Engineer: The surface in question is a mostly helical patch on ClpS, the ATP-dependent Clp protease adapter protein from an unclassified Symploca, covered by a 76-residue minibinder.

The target sequence is MSVETIEKRSTARKHAPRYRVLLHNDDFNSMEYVVQVLISTVASLTQPEAVNIMMEAHISGIALVITCAQEHAEFYCETLKNNGLTSTMEPDE

The starting binder is SEDKERMLRIFNEKAERLEEKVENGEIVDDEEAEKVLEEVVKELKEEGLSPEQIDMMKEFLALFIKYAMEEKRENQ

Folding the sequences together gives this model.
């Protein structure tokens, strides 16, 4: 194992594709329910942060929930949808 | 649009101030929260928001302050 090999692994990790998980405006679920789903799905979100995301989605039609690695984004997006919210994901580019 | 960006900026400015008041112990219960929300409503009128926009903003800010108080209690 060489120093060059170690550097290549580190560089590859820095170039791993990232995805934006998006929440779309929701007129069907209560605000409290949306907050609960957000914080239970994305552990790093606080309740006040979830309100901010919900406000942005309400005003703009869409809001960024989190930017993360593809597998995590797929899990978050699918979990949000399974709980009745409208969510999509897209490459962070 | 510029109007949407302005609304979000106003929300974030008010929310940040409310969060600071909760952290500093200036808002500890629903009565104090309601008084501060009434002050914010006056400010929103001065910002030129429509009555419908003010009502919407108040709903989101009321929930925000409720959760900010809950977060503080959980961290004590």
């Amino acid at each position: 194992m060489s120093v060059e090999t170690i550097e290549k692994r580190s560089t590859a990790r820095k170039h791993a594709p990232r995805y934006r998980v998006l929440l779309h405006n929701d007129d069907f679920n209560s605000m409290e329910y949306v907050v609960q789903v957000l914080i239970s799905t994305v552990a790093s979100l606080t309740q006040p942060e979830a309100v901010n995301i919900m406000m942005e989605a309400h005003i703009s039609g869409i809001a960024l929930v989190i930017t993360c690695a593809q597998e995590h984004a797929e899990f978050y997006c699918e979990t949000l949808k399974n709980n009745g919210l409208t969510s999509t994901m897209e490459p962070d580019e | 649009s510029e109007d949407k960006e302005r609304m979000l900026r106003i929300f974030n400015e008010k929310a940040e101030r409310l969060e600071e008041k909760v952290e500093n112990g200036e808002i500890v219960d629903d009565e104090e929260a309601e008084k501060v929300l009434e002050e914010v409503v006056k400010e929103l009128k001065e910002e030129g928001l429509s009555p419908e926009q003010i009502d919407m903003m108040k709903e989101f800010l009321a929930l925000f302050i409720k959760y900010a108080m809950e977060e503080k209690r959980e961290n004590q």

How do they meet?

Analyst: The binder's first helix lies against the target's Asn52, Met55, Glu56 and Ile59. Its third helix covers a largely nonpolar stretch including the target's Met31, Pro48, Val51 and Met54. All structures and binding effects here are computed estimates, still needing experimental confirmation.

Engineer: Every substitution is in the binder, and each mutant is compared with the incumbent, the best design so far. Is Met56Ile/Phe60Leu/Leu63Gly/Glu71Lys worth keeping?

Analyst: No, predicted binding declines sharply, and the mutant has no reliable placement. In the incumbent, Phe60 and Leu63 cover the target's Met31, Met56 touches its His58, and Glu71 hydrogen-bonds to its Gln47 backbone. Shrinking the central side chains plausibly hollows out the interface, but the substitutions cannot be judged separately.

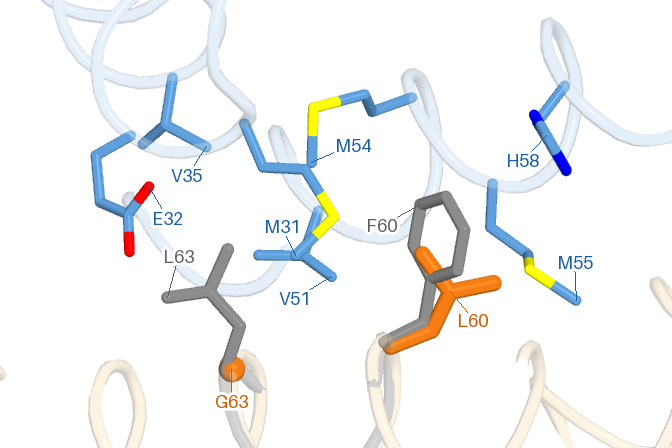
Phe60Leu and Leu63Gly are overlaid on the earlier pose near Met31, Val51 and Met55, with old side chains gray, new ones orange and target residues blue. Dashes in these pictures mark polar contacts in a single prediction; the description keeps to bonds found in a majority of the models.

Engineer: Is Leu63Ile a favourable change?

Analyst: No, it is predicted to be unfavourable. Isoleucine meets the target's Met31, Glu32 and Val51 just as leucine does, though the binder's Met56 leaves the target's Met55. Branching nearer the backbone may fit less comfortably here.

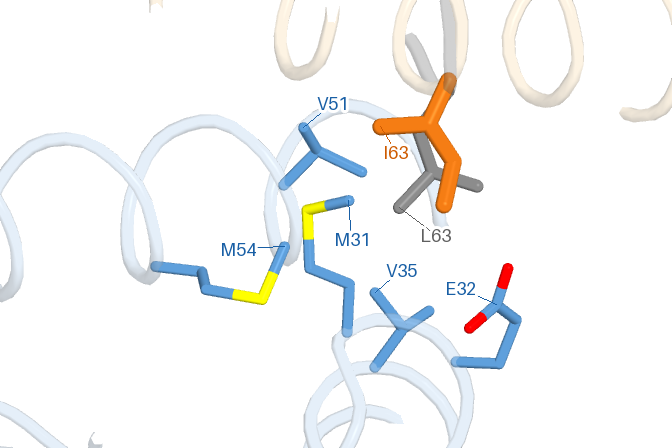
Leu63Ile is shown with the target's Met31, Glu32 and Val51.

Engineer: Does Phe11Tyr push affinity up or down?

Analyst: Up, in the prediction, so this mutant becomes the incumbent. The ring still rests on the target's Asn52 and Met55, and tyrosine adds a hydrogen bond to Asn52. That likely suits a spot where a polar amide adjoins a greasy methionine. Elsewhere, the binder's Lys66 gains a salt bridge to the target's Glu32, while its Met56 and Met57 slip off Met55.

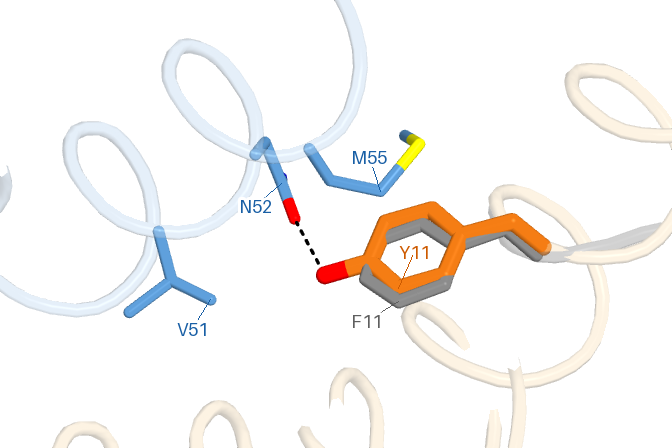
Phe11Tyr is shown with the target's Val51, Asn52 and Met55.

Engineer: What does Lys4Phe/Met56Phe/Lys66His/Tyr67Val do to target engagement?

Analyst: Expect much weaker engagement, with no dependable binding geometry. The incumbent's Tyr67 spans the target's Val35, Ile39, Gln47 and Val51, a reach valine lacks, and mostly neutral histidine is a poor replacement in the Glu32 salt bridge. Either could matter, as could the new rings replacing side chains beside the target's Ile59.

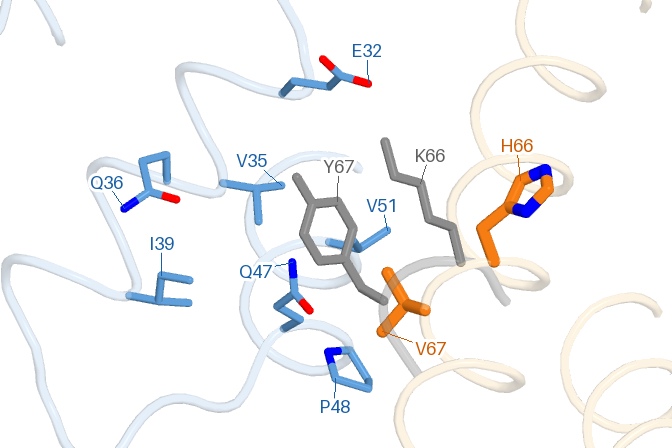
Tyr67Val and Lys66His are shown with the target's Glu32, Val35, Ile39 and Gln47.

Engineer: With Tyr11Met/Glu59Met, is binding increased, decreased or unchanged?

Analyst: Decreased, as modelled. Met11 touches the target's Met55 and Ile59 but gives up Asn52, hydrogen bond included. The binder's position 59 meets the target's Met31 either way, so I suspect the missing tyrosine, although the pairing leaves that open.

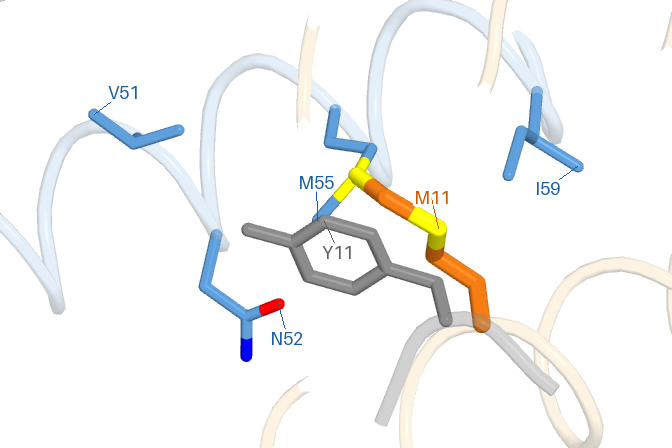
Tyr11Met is shown with the target's Asn52, Met55 and Ile59.

Engineer: Does Phe60Leu weaken or strengthen the grip?

Analyst: It greatly weakens the predicted grip. Phenylalanine lies against the target's Met31, Met54, Met55 and His58, whereas leucine reaches only Met31 and Met55. Being hydrophobic is apparently not enough: this hollow seems to need the ring's breadth.

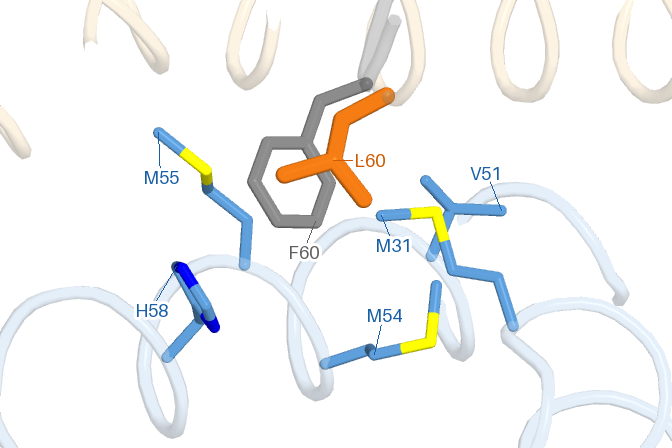
Phe60Leu is shown with the target's Met31, Met54, Met55 and His58.

Engineer: Would Ala15Leu be worth adopting?

Analyst: No, computed binding declines. Alanine only grazes the target's Asn52. Leucine presses against it, but the binder's Tyr11 loses its packing there, so the larger side chain may be crowding a useful neighbour.

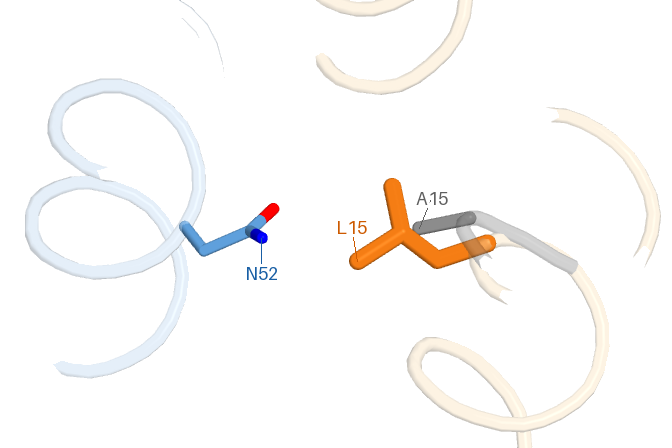
Ala15Leu is shown with the target's Asn52.

Engineer: Is Ala68Arg favourable?

Analyst: It is predicted to be about neutral, and the incumbent stays. Both side chains touch the target's Pro48, which offers arginine no charged partner. Small gains and losses elsewhere may cancel.

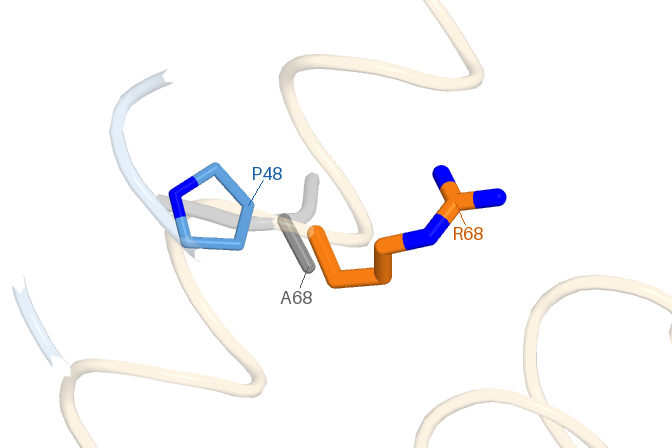
Ala68Arg is shown with the target's Pro48.

Engineer: Which way does Glu16Asp/Phe64Tyr move affinity?

Analyst: Predicted affinity goes up, and both substitutions join Tyr11 in the new incumbent. Position 16 has no lasting target contact either way, and Tyr64 meets the target's Pro48, Val51 and Asn52 as phenylalanine does. The binder's Met56 and Met57 return to Met55, and its Tyr67 to Pro48, while the Glu32 salt bridge goes. These contacts neither clearly explain the gain nor assign it to one substitution.

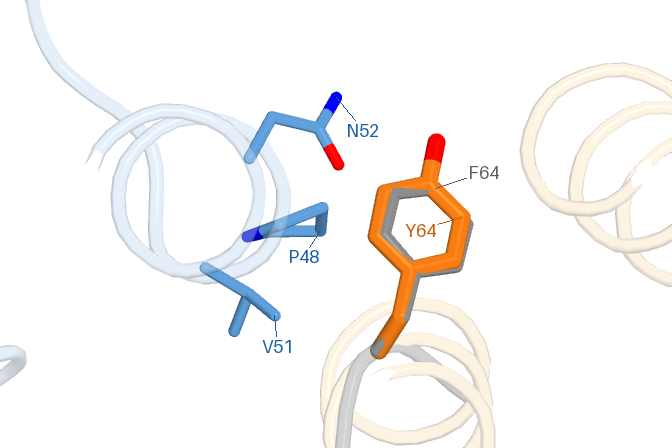
Phe64Tyr is shown with the target's Pro48, Val51 and Asn52.

Engineer: What is the consequence of Phe60Leu/Glu70Tyr for engagement?

Analyst: Probably far weaker engagement, as the prediction finds no convincing arrangement. The incumbent's Glu70 only brushes the target's Gln47, whereas Phe60 fills the hollow by Met54 and His58. Phe60Leu is costly alone, so it is the likelier cause.

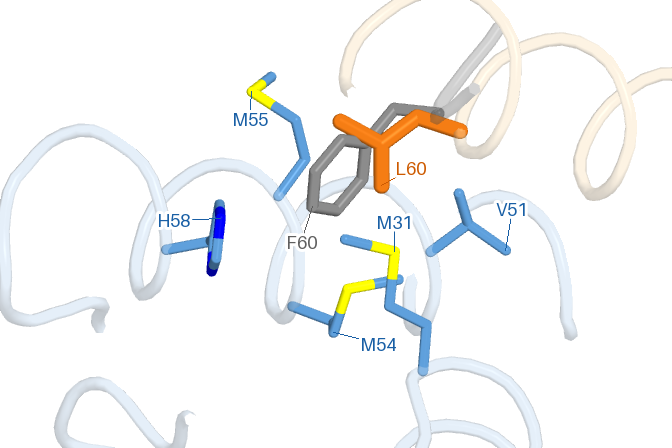
Phe60Leu is shown amid the target's Met31, Val51, Met54, Met55 and His58.

Engineer: How would you classify binding with Leu63Arg/Tyr64Leu/Ala68Leu/Glu70Pro?

Analyst: Decreased, by the computation. Arg63 keeps the target's Met31 but loses Glu32 and Val51, forming no salt bridge despite its charge. Leu64 lets go of Asn52, and Leu68 leans more fully on Pro48. Pro70 loses a faint touch on Gln47 and may also distort the binder's helix.

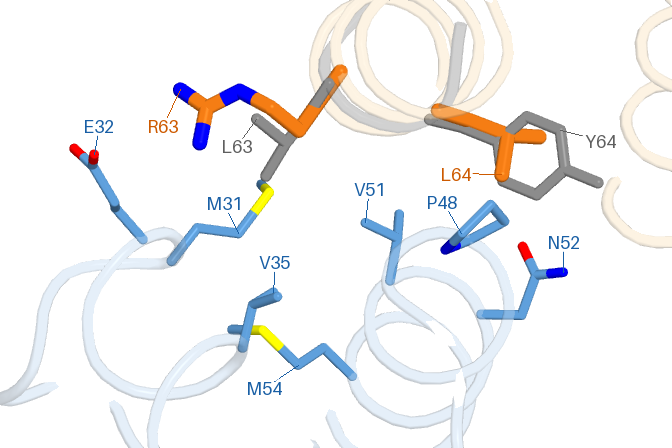
Leu63Arg and Tyr64Leu are shown with the target's Met31, Glu32, Val51 and Asn52.

Engineer: What happens to the grip with Lys4Asp/Tyr11His/Met56Phe/Glu71Gln?

Analyst: The modelled grip weakens greatly. His11 retains the hydrogen bond to the target's Asn52 but not the packing against it, and Gln71 keeps Pro48 while losing Thr46. Asp4 still touches Ile59, which Phe56 now reaches too. Such modest shifts do not readily explain so large a drop.

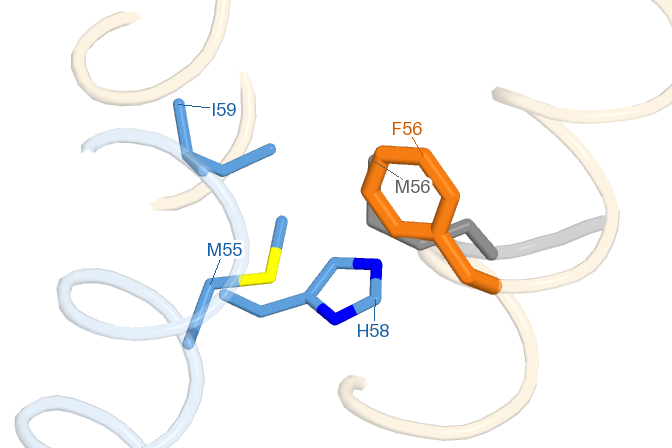
Met56Phe is shown with the target's Met55, His58 and Ile59.

Engineer: Is Tyr11Ile/Phe60Tyr one to keep?

Analyst: No, expected binding falls steeply. Ile11 abandons the target's Asn52 and Met55 and scarcely reaches Ile59. Tyr60 leaves Met31, Met54 and His58, keeping Met55 while meeting Val51 and hydrogen-bonding to Asn52. That new bond seems poor compensation for disturbing both aromatic sites.

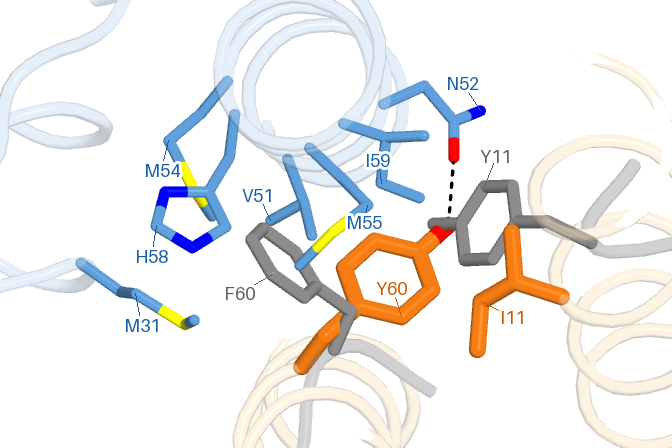
Phe60Tyr and Tyr11Ile are shown with the target's Met31, Asn52, Met55 and His58.

Engineer: Is Leu63Ile favourable in the present incumbent?

Analyst: No, the prediction is again unfavourable. Isoleucine holds the target's Met31 and Val51 but this time loses Glu32. The same outcome in both backgrounds suggests that leucine's shape matters.

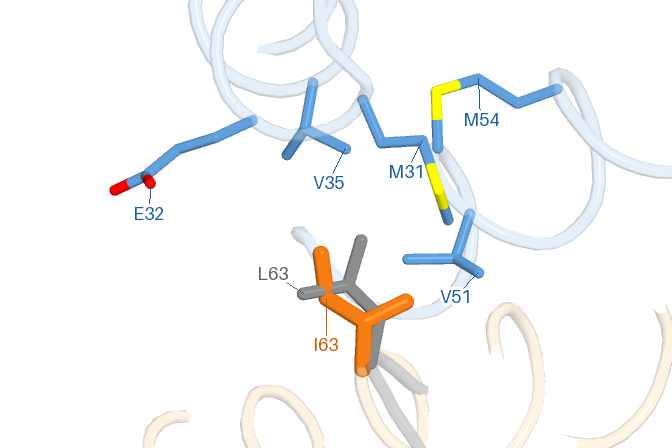
Leu63Ile is shown beside the target's Met31, Glu32, Val35 and Val51.

Engineer: Does Met7Ala/Tyr11His/Met57Tyr/Tyr67Lys raise or lower affinity?

Analyst: It lowers predicted affinity a great deal. Lys67 gains a salt bridge to the target's Glu32 and a hydrogen bond to Gln47, but loses Val35. His11 again bonds to Asn52 without packing on it, while Ala7 and Tyr57 keep Ile59 and Met55, respectively. The added polar links may not repay the reduced nonpolar coverage.

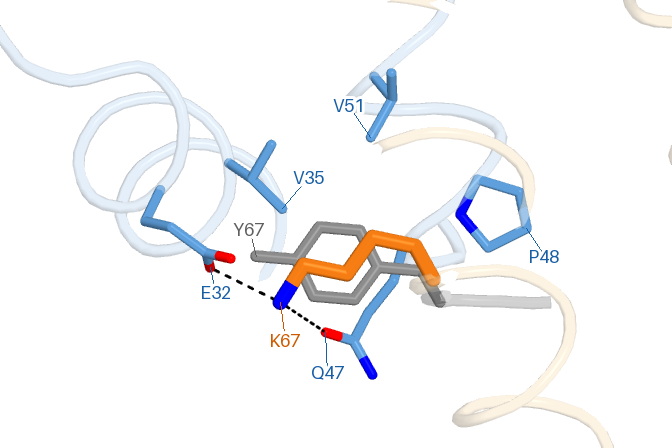
Tyr67Lys is shown with the target's Glu32, Val35 and Gln47.

Engineer: What do you predict for engagement with Tyr11Phe/Phe60Tyr/Leu63Ile/Tyr64Phe?

Analyst: Probably much weaker engagement. Phe11 loses the hydrogen bond to the target's Asn52, Phe64 loses contact with that residue, and Ile63 leaves Glu32. Tyr60 keeps phenylalanine's neighbours here, though its hydroxyl may sit poorly among methionines. The choices at 11 and 63 each fare worse in isolated comparisons, so Tyr60 cannot take all the blame.

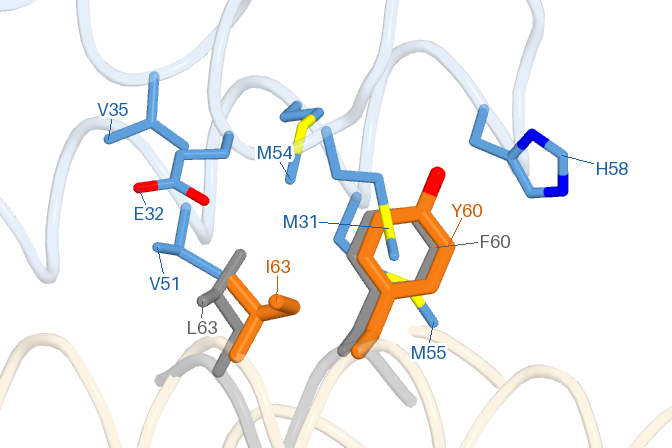
Phe60Tyr and Leu63Ile are shown with the target's Met31, Glu32, Met54 and His58.

Engineer: Does Leu8Glu/Tyr64Asp/Tyr67Val/Glu70His increase binding, decrease it or leave it unchanged?

Analyst: Predicted binding decreases greatly, and no trustworthy placement emerges. The incumbent's Tyr64 and Tyr67 cover the target's Pro48 and Val51, a nonpolar patch that aspartate and valine would struggle to cover. Glu8 might also repel the target's Glu56, which leucine rests against. Position 70 has little contact to lose.

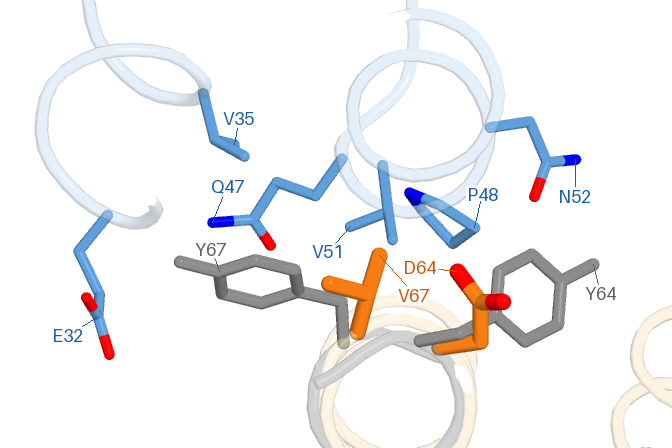
Tyr67Val and Tyr64Asp are overlaid on the earlier pose beside the target's Val35, Pro48 and Val51.

Engineer: Does Lys4Gln/Leu8Lys/Asn12Tyr/Glu70Ile weaken or strengthen the grip?

Analyst: It strengthens the predicted grip, making this mutant the incumbent. Gln4 keeps touching the target's Ile59 and adds a hydrogen bond to its backbone. Lys8 retains Glu56 and Ile59, reaches Met55 and hydrogen-bonds to Ser60. Unlike asparagine, which makes no steady contact, Tyr12 lies across Asn52, Met55 and Glu56, hydrogen-bonding to Glu56. Ile70 settles against Gln47, and the Glu32 salt bridge returns. Pairing nonpolar contact with polar tips plausibly suits this mixed surface, but the credit belongs to the group.

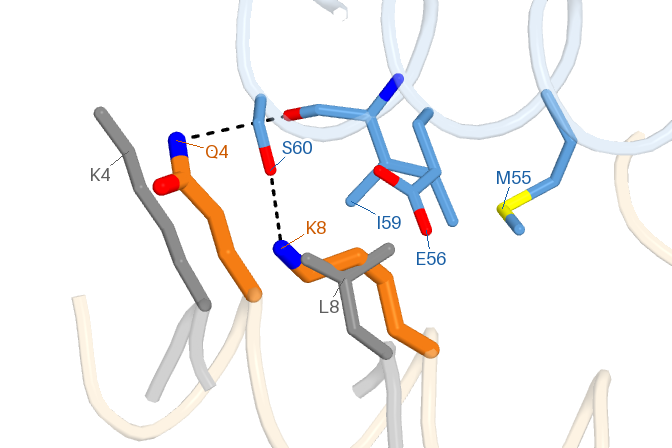
Leu8Lys and Lys4Gln are shown with the target's Met55, Glu56, Ile59 and Ser60.

Engineer: Which design is best overall?

Analyst: That incumbent, carrying Lys4Gln/Leu8Lys/Phe11Tyr/Asn12Tyr/Glu16Asp/Phe64Tyr/Glu70Ile. It is predicted to bind far better than the start, with a confidently modelled interface.

Its sequence is SEDQERMKRIYYEKADRLEEKVENGEIVDDEEAEKVLEEVVKELKEEGLSPEQIDMMKEFLALYIKYAMIEKRENQ

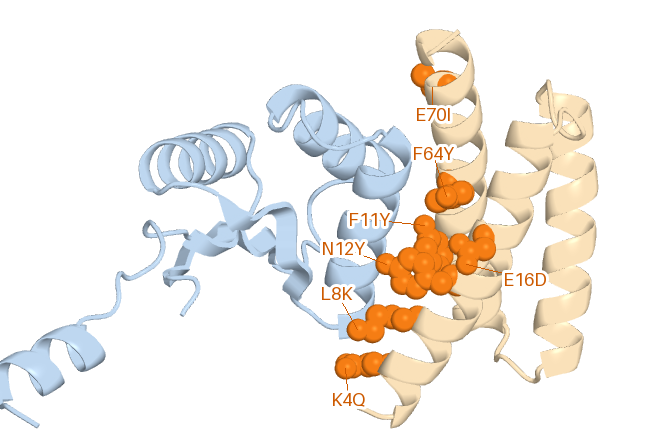
The whole final complex shows the target in pale blue and the binder in pale orange, with side chains that differ from the start as orange spheres.

Engineer: What does this target want from a binder?

Analyst: The predictions favour a well-fitted hydrophobic centre with hydrogen bonds around it. The clearest preferences are phenylalanine at binder position 60, against the target's Met31, Met54, Met55 and His58; leucine at 63, between Met31 and Val51; and tyrosine at 11, both covering and bonding to Asn52.

With less certainty, since the evidence comes from combined substitutions, they favour tyrosines at 64 and 67 over the target's Val51 and its neighbours. The same goes for glutamine at 4, lysine at 8 and tyrosine at 12 along the target's Glu56, Ile59 and Ser60. In the final model, the binder's Lys66 pairs with Glu32, and its Ile70, Glu71 and Glu74 surround Gln47.

They argue against leucine at 60, isoleucine at 63 and leucine's bulk at 15, and they give no support to tyrosine at 60 or to giving up the central rings for smaller or charged side chains. New polar contacts appear to pay best when the packing beneath them survives.